Designing a nanobody against a Hyphomicrobium primase-like DNA-binding domain-containing protein

The starting design was a nanobody modelled against a largely helical face of a primase-like DNA-binding domain-containing protein from Hyphomicrobium. All structures and binding outcomes here were predicted by computer, not measured.

Target, possibly one domain of the protein: MGDKVEELGWQVATFAADRLHPDEYSCVGSSAVWEAYLAWCRERHAVPLAFAVFHNEFEKVAEAVGMKRRQVGAHVNYDGVRVESTVTA

Starting nanobody: EVQLVESGGGLVQPGGSLRLSCAASGSDFSIYDKAWYRQAPGKGRELVAGILRDGSTFYADSVKGRFTISRDNAKNTLYLQMNSLRPEDTAVYYCAFRLTRRGPFDLRMYWGQGTLVTVSS

Predicted complex (target, then binder):
Amino acid sequence: MGDKVEELGWQVATFAADRLHPDEYSCVGSSAVWEAYLAWCRERHAVPLAFAVFHNEFEKVAEAVGMKRRQVGAHVNYDGVRVESTVTA
Amino acid sequence: EVQLVESGGGLVQPGGSLRLSCAASGSDFSIYDKAWYRQAPGKGRELVAGILRDGSTFYADSVKGRFTISRDNAKNTLYLQMNSLRPEDTAVYYCAFRLTRRGPFDLRMYWGQGTLVTVSS
């Protein structure tokens, strides 16, 4: 098992724990998740992963925790989750 | 709900060693993937090392060969052995636990309060 793969997965999982919240009445699109990830990185003074790398790792996290994903053309929606775009405190 | 308390931090000279502990209570220790993070002054919190439920481990490049993560499921304790310490290892160290298995949908990550490690002459 490659250490880099696990490290990237943990970073993305940490983002998800910080910014995504279970909510059966919500859904969130992959572009909104990406924008929230970029904001999260800025707040932490971290260099963001490239979009494709982030998306691949996020898909693994989403599958592991049981998010319901729907492919809609070129976009992905995740049901039952809401995204927090900015932490106020 | 799991509660985490770190210990073992302190002041140490470059080249020295410390062993950090993270005592867990309030939940089944064995169901979590676990990691150590650190936060240096003026920097964001960064991943240091992790150990998955199945025992497999991973390390940030900056600590490979110097740090060893381990666990004792019987004592509900996570460890970080830090050898060959450098001034740039100075930080507050946090343990973090998360559920990553399929089951009840739960994104929560649990954090300790942190323990300070200072590496200085």

Numbering runs sequentially along each chain, not by an antibody scheme. Target Trp10 was surrounded by binder Asp33 and Ala35 (CDR1), Tyr37 and Leu47 (framework), Phe58 (CDR2), and Arg98 and Met109 (CDR3). Binder Phe105 and Leu107 covered a hydrophobic patch around target Val65 and Met67, while binder Lys64 formed a salt bridge with target Asp3. All mutations were in the binder.

1. Changing alanine 35 to serine and threonine 57 to proline gave a poorer predicted binder than the starting design. Ala35 had rested against target Trp10, while Thr57 only grazed target Asp3. Added polarity beside the indole ring or a constrained CDR2 backbone may have hurt, but the new pose was too uncertain to tell.

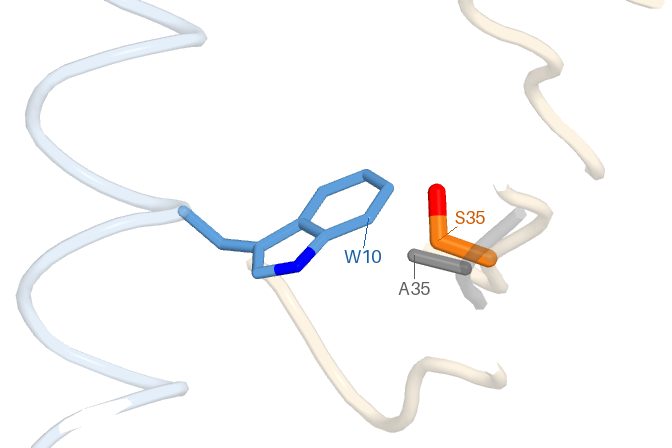
Alanine 35 to serine beside target Trp10, with the old side chain gray, the new one orange and the target residue blue. The close-ups each come from a single predicted structure, whose polar contacts are dashed; the text counts only contacts that most of the models share.

2. With threonine 100 to tryptophan, leucine 107 to tyrosine and methionine 109 to valine, the modelled interface deteriorated. Leu107 had lain against target Leu20, Val65 and Met67, and Met109 against target Trp10, Thr14 and Ala17. No reliable pose emerged, so crowding by the new aromatic rings is only a possibility.

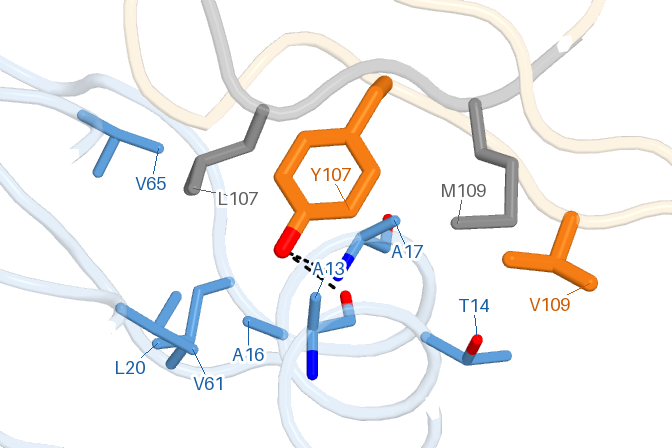
Leucine 107 to tyrosine and methionine 109 to valine, with target Thr14, Ala17, Leu20 and Val65.

3. Tyrosine 59 to lysine with methionine 109 to histidine also made a poorer predicted binder. Tyr59, in CDR2, had merely brushed target Asp3 and Glu7, so replacing the well-packed methionine with a rigid ring may have mattered more. The new contacts could not be established.

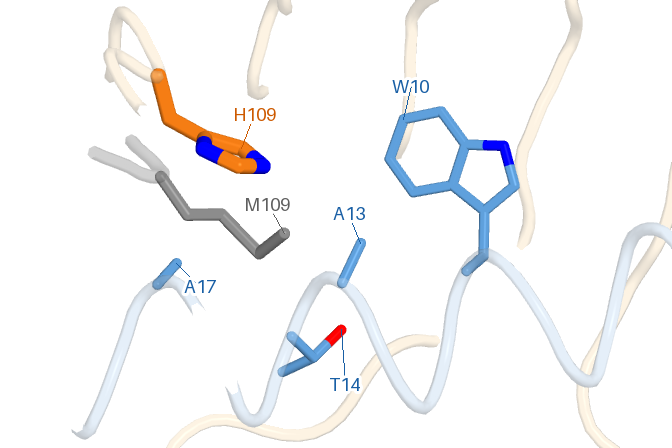
Methionine 109 to histidine, with target Trp10, Ala13, Thr14 and Ala17.

4. The candidate carrying phenylalanine 58 to isoleucine, arginine 98 to lysine and arginine 102 to asparagine was a far poorer predicted binder, with no dependable pose. Phe58 had spanned target Asp3, Glu6, Glu7 and Trp10, a surface that isoleucine might cover less well. Both arginines had also touched the target, so the blame could not be assigned.

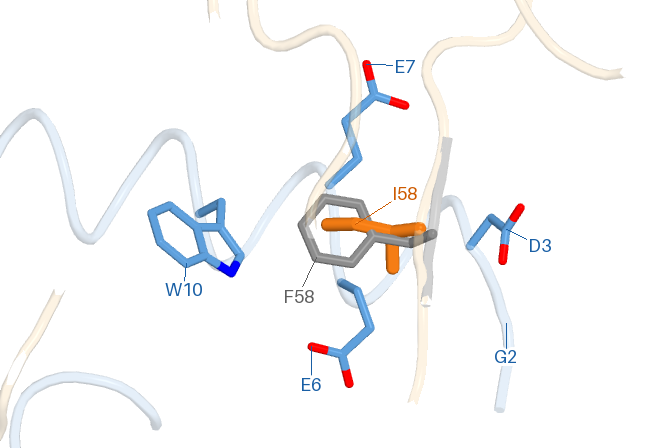
Phenylalanine 58 to isoleucine, laid onto the earlier pose, with target Asp3, Glu6, Glu7 and Trp10.

5. After phenylalanine 58 to lysine, threonine 100 to serine and leucine 107 to glycine, the modelled interface deteriorated sharply. The nanobody could not be placed with confidence. Losing both the ring beside target Trp10 and the leucine on the hydrophobic patch plausibly weakened two separate anchors.

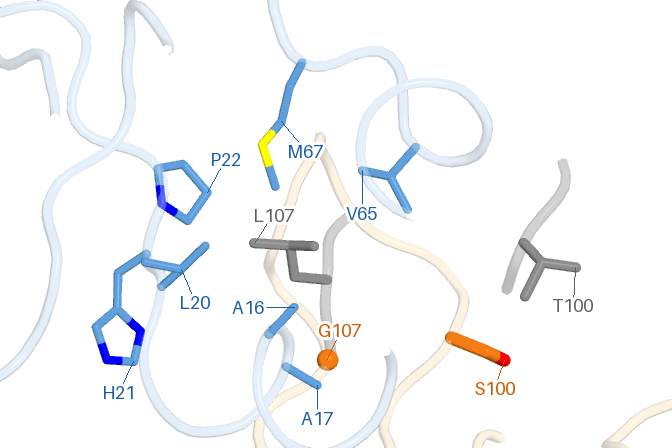
Leucine 107 to glycine and threonine 100 to serine, with target Leu20, Val65 and Met67.

6. Combining alanine 35 to histidine, leucine 107 to lysine and methionine 109 to leucine produced a much poorer predicted binder. Its pose was uncertain, but histidine may have been too large beside target Trp10, and lysine would bring a charge to the nonpolar surface that leucine had covered.

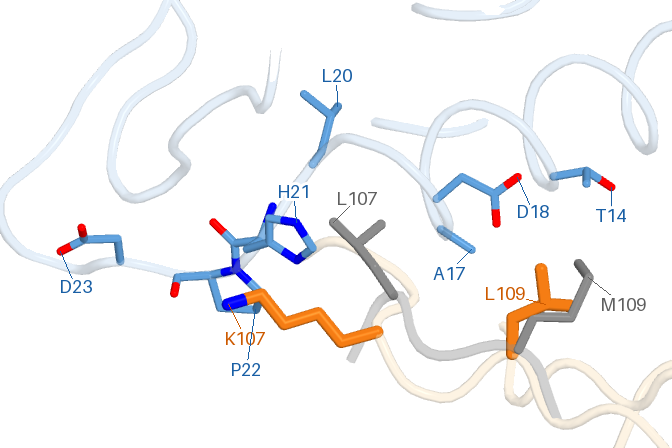
Leucine 107 to lysine and methionine 109 to leucine, laid onto the earlier pose, with target Thr14, Ala17 and Leu20.

7. Phenylalanine 58 to asparagine came with arginine 102 to serine, and the modelled interface deteriorated. Arg102 had hydrogen-bonded to the backbone of target Glu63 and Ala64. Its bond to Ala64 used its own backbone and needed no arginine, which suggests the lost ring as the likelier cost, although no trustworthy pose confirmed this.

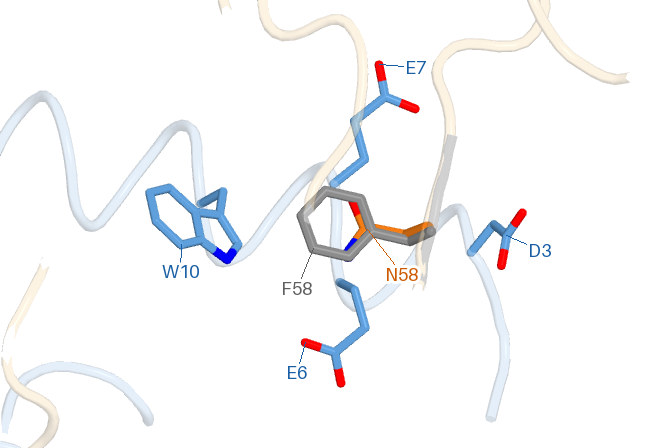
Phenylalanine 58 to asparagine, laid onto the earlier pose, with target Asp3, Glu6, Glu7 and Trp10.

8. Threonine 100 to proline, proline 104 to asparagine and methionine 109 to arginine yielded a far poorer predicted binder whose placement was unresolved. Thr100 and Pro104 had made little or no contact, but moving a proline could have reshaped CDR3. Arginine may also have fitted badly against the target helix bearing Thr14.

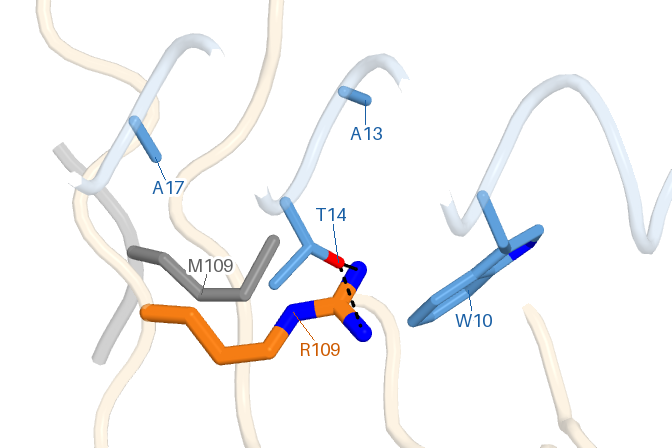
Methionine 109 to arginine, with target Trp10, Ala13, Thr14 and Ala17.

9. With phenylalanine 58 to tyrosine and phenylalanine 105 to tryptophan, the candidate was a poorer predicted binder. Phe105 had nestled against target Pro22, Val65 and Met67. Both mutations preserved aromatic character, so at least one site may have resisted extra bulk or polarity, though the new geometry remained unclear.

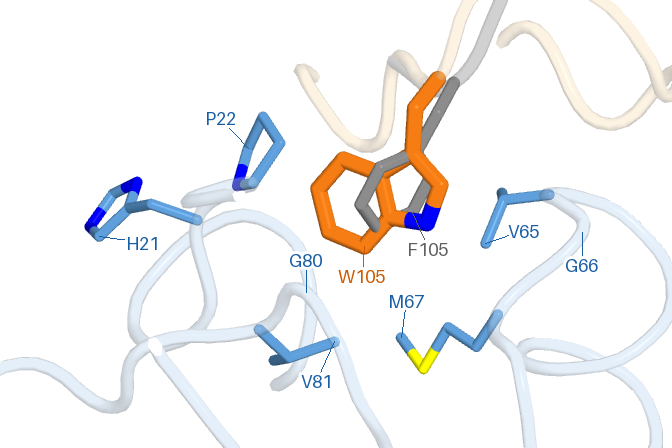
Phenylalanine 105 to tryptophan, with target Pro22, Val65, Met67 and Val81.

10. On changing lysine 34 to valine, phenylalanine 58 to histidine and tyrosine 59 to arginine, the modelled interface deteriorated. Of these, only Phe58 had made substantial contact, and the smaller, more polar histidine may have replaced it badly. No convincing pose was found, and the starting design remained the best design so far.

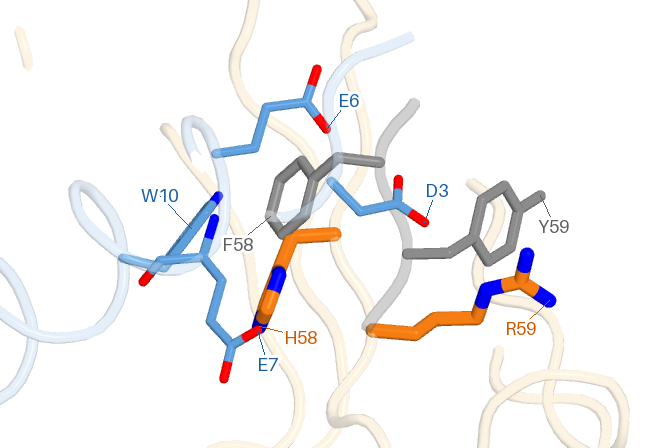
Phenylalanine 58 to histidine and tyrosine 59 to arginine, with target Asp3, Glu6, Glu7 and Trp10.

11. Serine 56 to lysine, threonine 100 to isoleucine and methionine 109 to glutamate gave a far better predicted binder. In CDR2, Ser56 had lacked a steady contact, whereas Lys56 lay against the oppositely charged target Glu6. Ile100 settled on target Ala64, which threonine had only skimmed, plausibly adding hydrophobic burial. Glu109 kept just the contact with target Ala17, so its contacts did not explain the gain. Around target Trp10, binder Tyr37 gained a hydrogen bond, Arg98 bonded to the backbone and Leu52 added packing. The framework lost its hydrogen bonds to target Arg44. No mutation could be credited alone, and all three were carried forward.

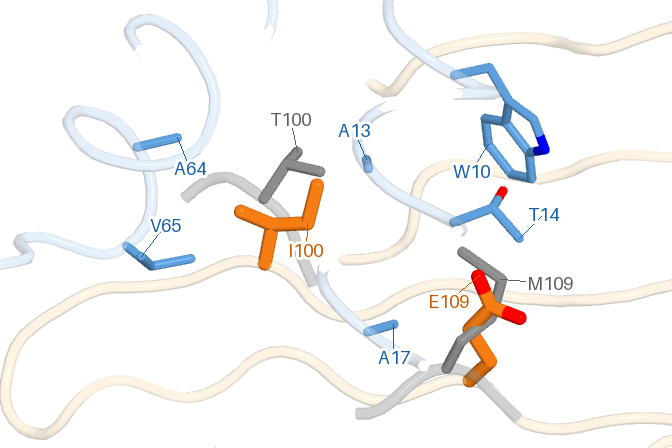
Methionine 109 to glutamate and threonine 100 to isoleucine, with target Trp10, Thr14, Ala17 and Ala64.

12. Aspartate 33 to glutamate with leucine 107 to phenylalanine made a poorer predicted binder than candidate 11, the best design so far. Position 33 still touched target Trp10, while position 107 traded target Ala16 for Ala13 and kept Ala17. Binder Arg98 lost its contact with target Ala13, Ile100 left target Ala64, and binder Asp61 approached the like-charged target Glu7. The larger side chains may have displaced their neighbours.

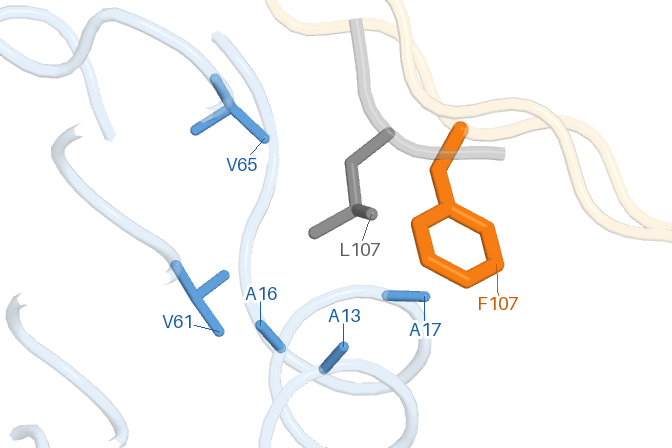
Leucine 107 to phenylalanine, with target Ala13, Ala16, Ala17, Val61 and Val65.

13. With arginine 98 to leucine and arginine 102 to alanine, the modelled interface improved. Leu98 gave up hydrogen bonds to target Trp10 and Thr14 but still lay against Trp10 and Ala13. Ala102 lost arginine's salt bridge and hydrogen bond with target Glu63, kept the contact with Val65 and made a backbone hydrogen bond to Ala64. Binder Leu107 now reached target Val61 and Glu109 reached target Thr14, although Leu52 left Trp10. Smaller nonpolar residues may have let CDR3 sit more snugly. Both mutations were kept.

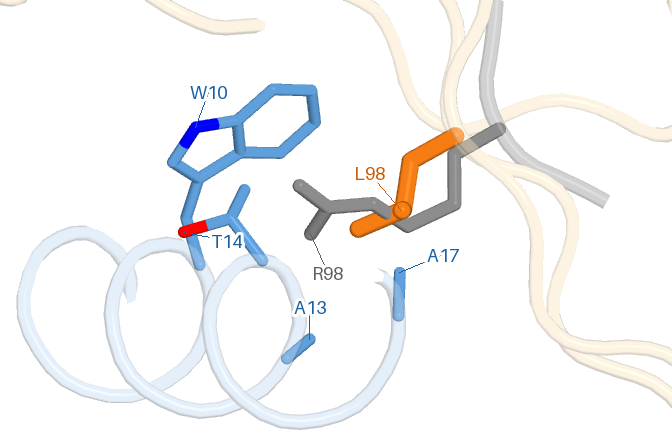
Arginine 98 to leucine, with target Trp10, Ala13, Thr14 and Ala17.

14. Alanine 35 to threonine and leucine 52 to lysine produced a far poorer predicted binder than candidate 13. In CDR2, Lys52 turned leucine's contact with target Glu6 into a salt bridge, and both new residues touched target Trp10. However, binder Tyr37 lost its packing and hydrogen bond there, bonding to target Thr14 instead. Binder Tyr59 lost a backbone bond to target Asp3, and Glu109 neared the like-charged target Asp18. These disruptions probably outweighed the salt bridge.

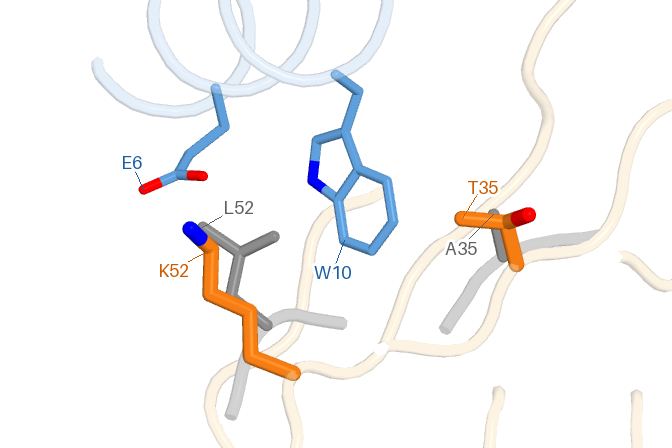
Leucine 52 to lysine and alanine 35 to threonine, with target Glu6 and Trp10.

15. Following alanine 35 to glycine and phenylalanine 58 to proline, the modelled interface deteriorated greatly, leaving no reliable pose. Both mutations removed groups that had cradled target Trp10, and both could have unsettled the nanobody's backbone.

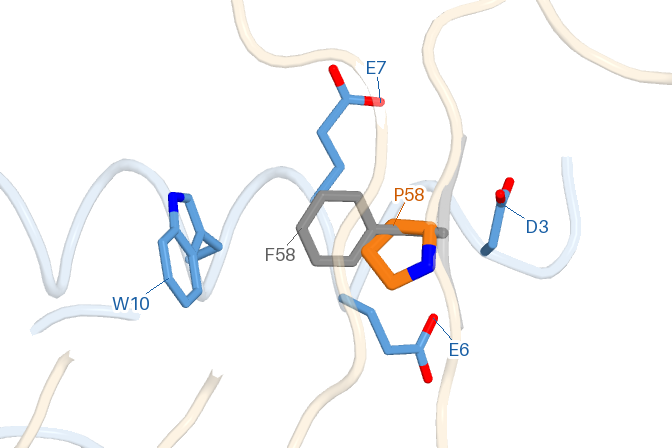
Phenylalanine 58 to proline, laid onto the earlier pose, with target Asp3, Glu6, Glu7 and Trp10.

16. Alanine 35 to aspartate with phenylalanine 105 to proline made a much poorer predicted binder. Phe105 had covered target Pro22, Val65, Met67 and Val81. Losing that ring or burying a charge beside target Trp10 could explain the result, but the new pose was too doubtful to say.

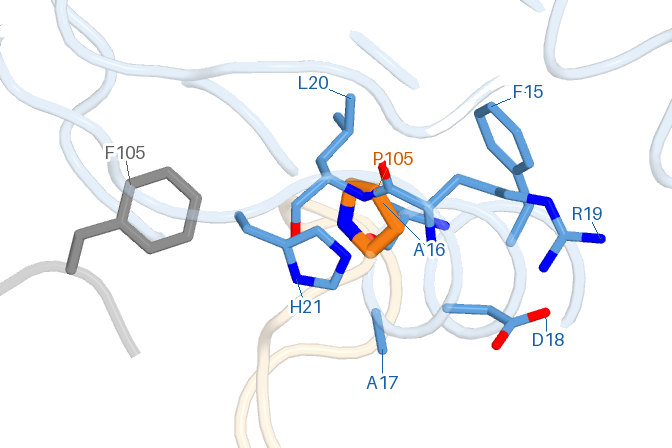
Phenylalanine 105 to proline, laid onto the earlier pose, with target Phe15 through His21.

Candidate 13 was the best overall, a far better predicted binder than the start, with a confidently modelled interface. It carried the new residues Lys56, Leu98, Ile100, Ala102 and Glu109.

Final nanobody: EVQLVESGGGLVQPGGSLRLSCAASGSDFSIYDKAWYRQAPGKGRELVAGILRDGKTFYADSVKGRFTISRDNAKNTLYLQMNSLRPEDTAVYYCAFLLIRAGPFDLREYWGQGTLVTVSS

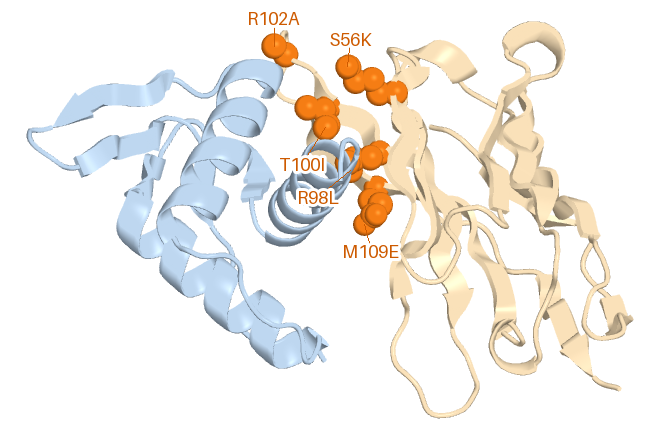
The final complex, with the target pale blue, the binder pale orange and the side chains that differ from the start as orange spheres.

The predictions favored a binder that enclosed target Trp10, with a small alanine at 35, a hydrogen-bonding Tyr37, leucines at 47 and 98, and phenylalanine at 58. Lysines at 56 and 64 met the acidic target Glu6 and Asp3. Around target Ala64 and Val65, they favored a nonpolar CDR3 surface of Ile100, Ala102, Phe105 and Leu107. Position 109 accepted glutamate, though its own contribution was unknown.

The predictions argued against replacing binder Ala35, Phe58, Phe105 or Leu107, even with similar residues, and against gaining a salt bridge at the expense of the fit around target Trp10. Because every candidate combined mutations, these preferences for single positions remain inferences.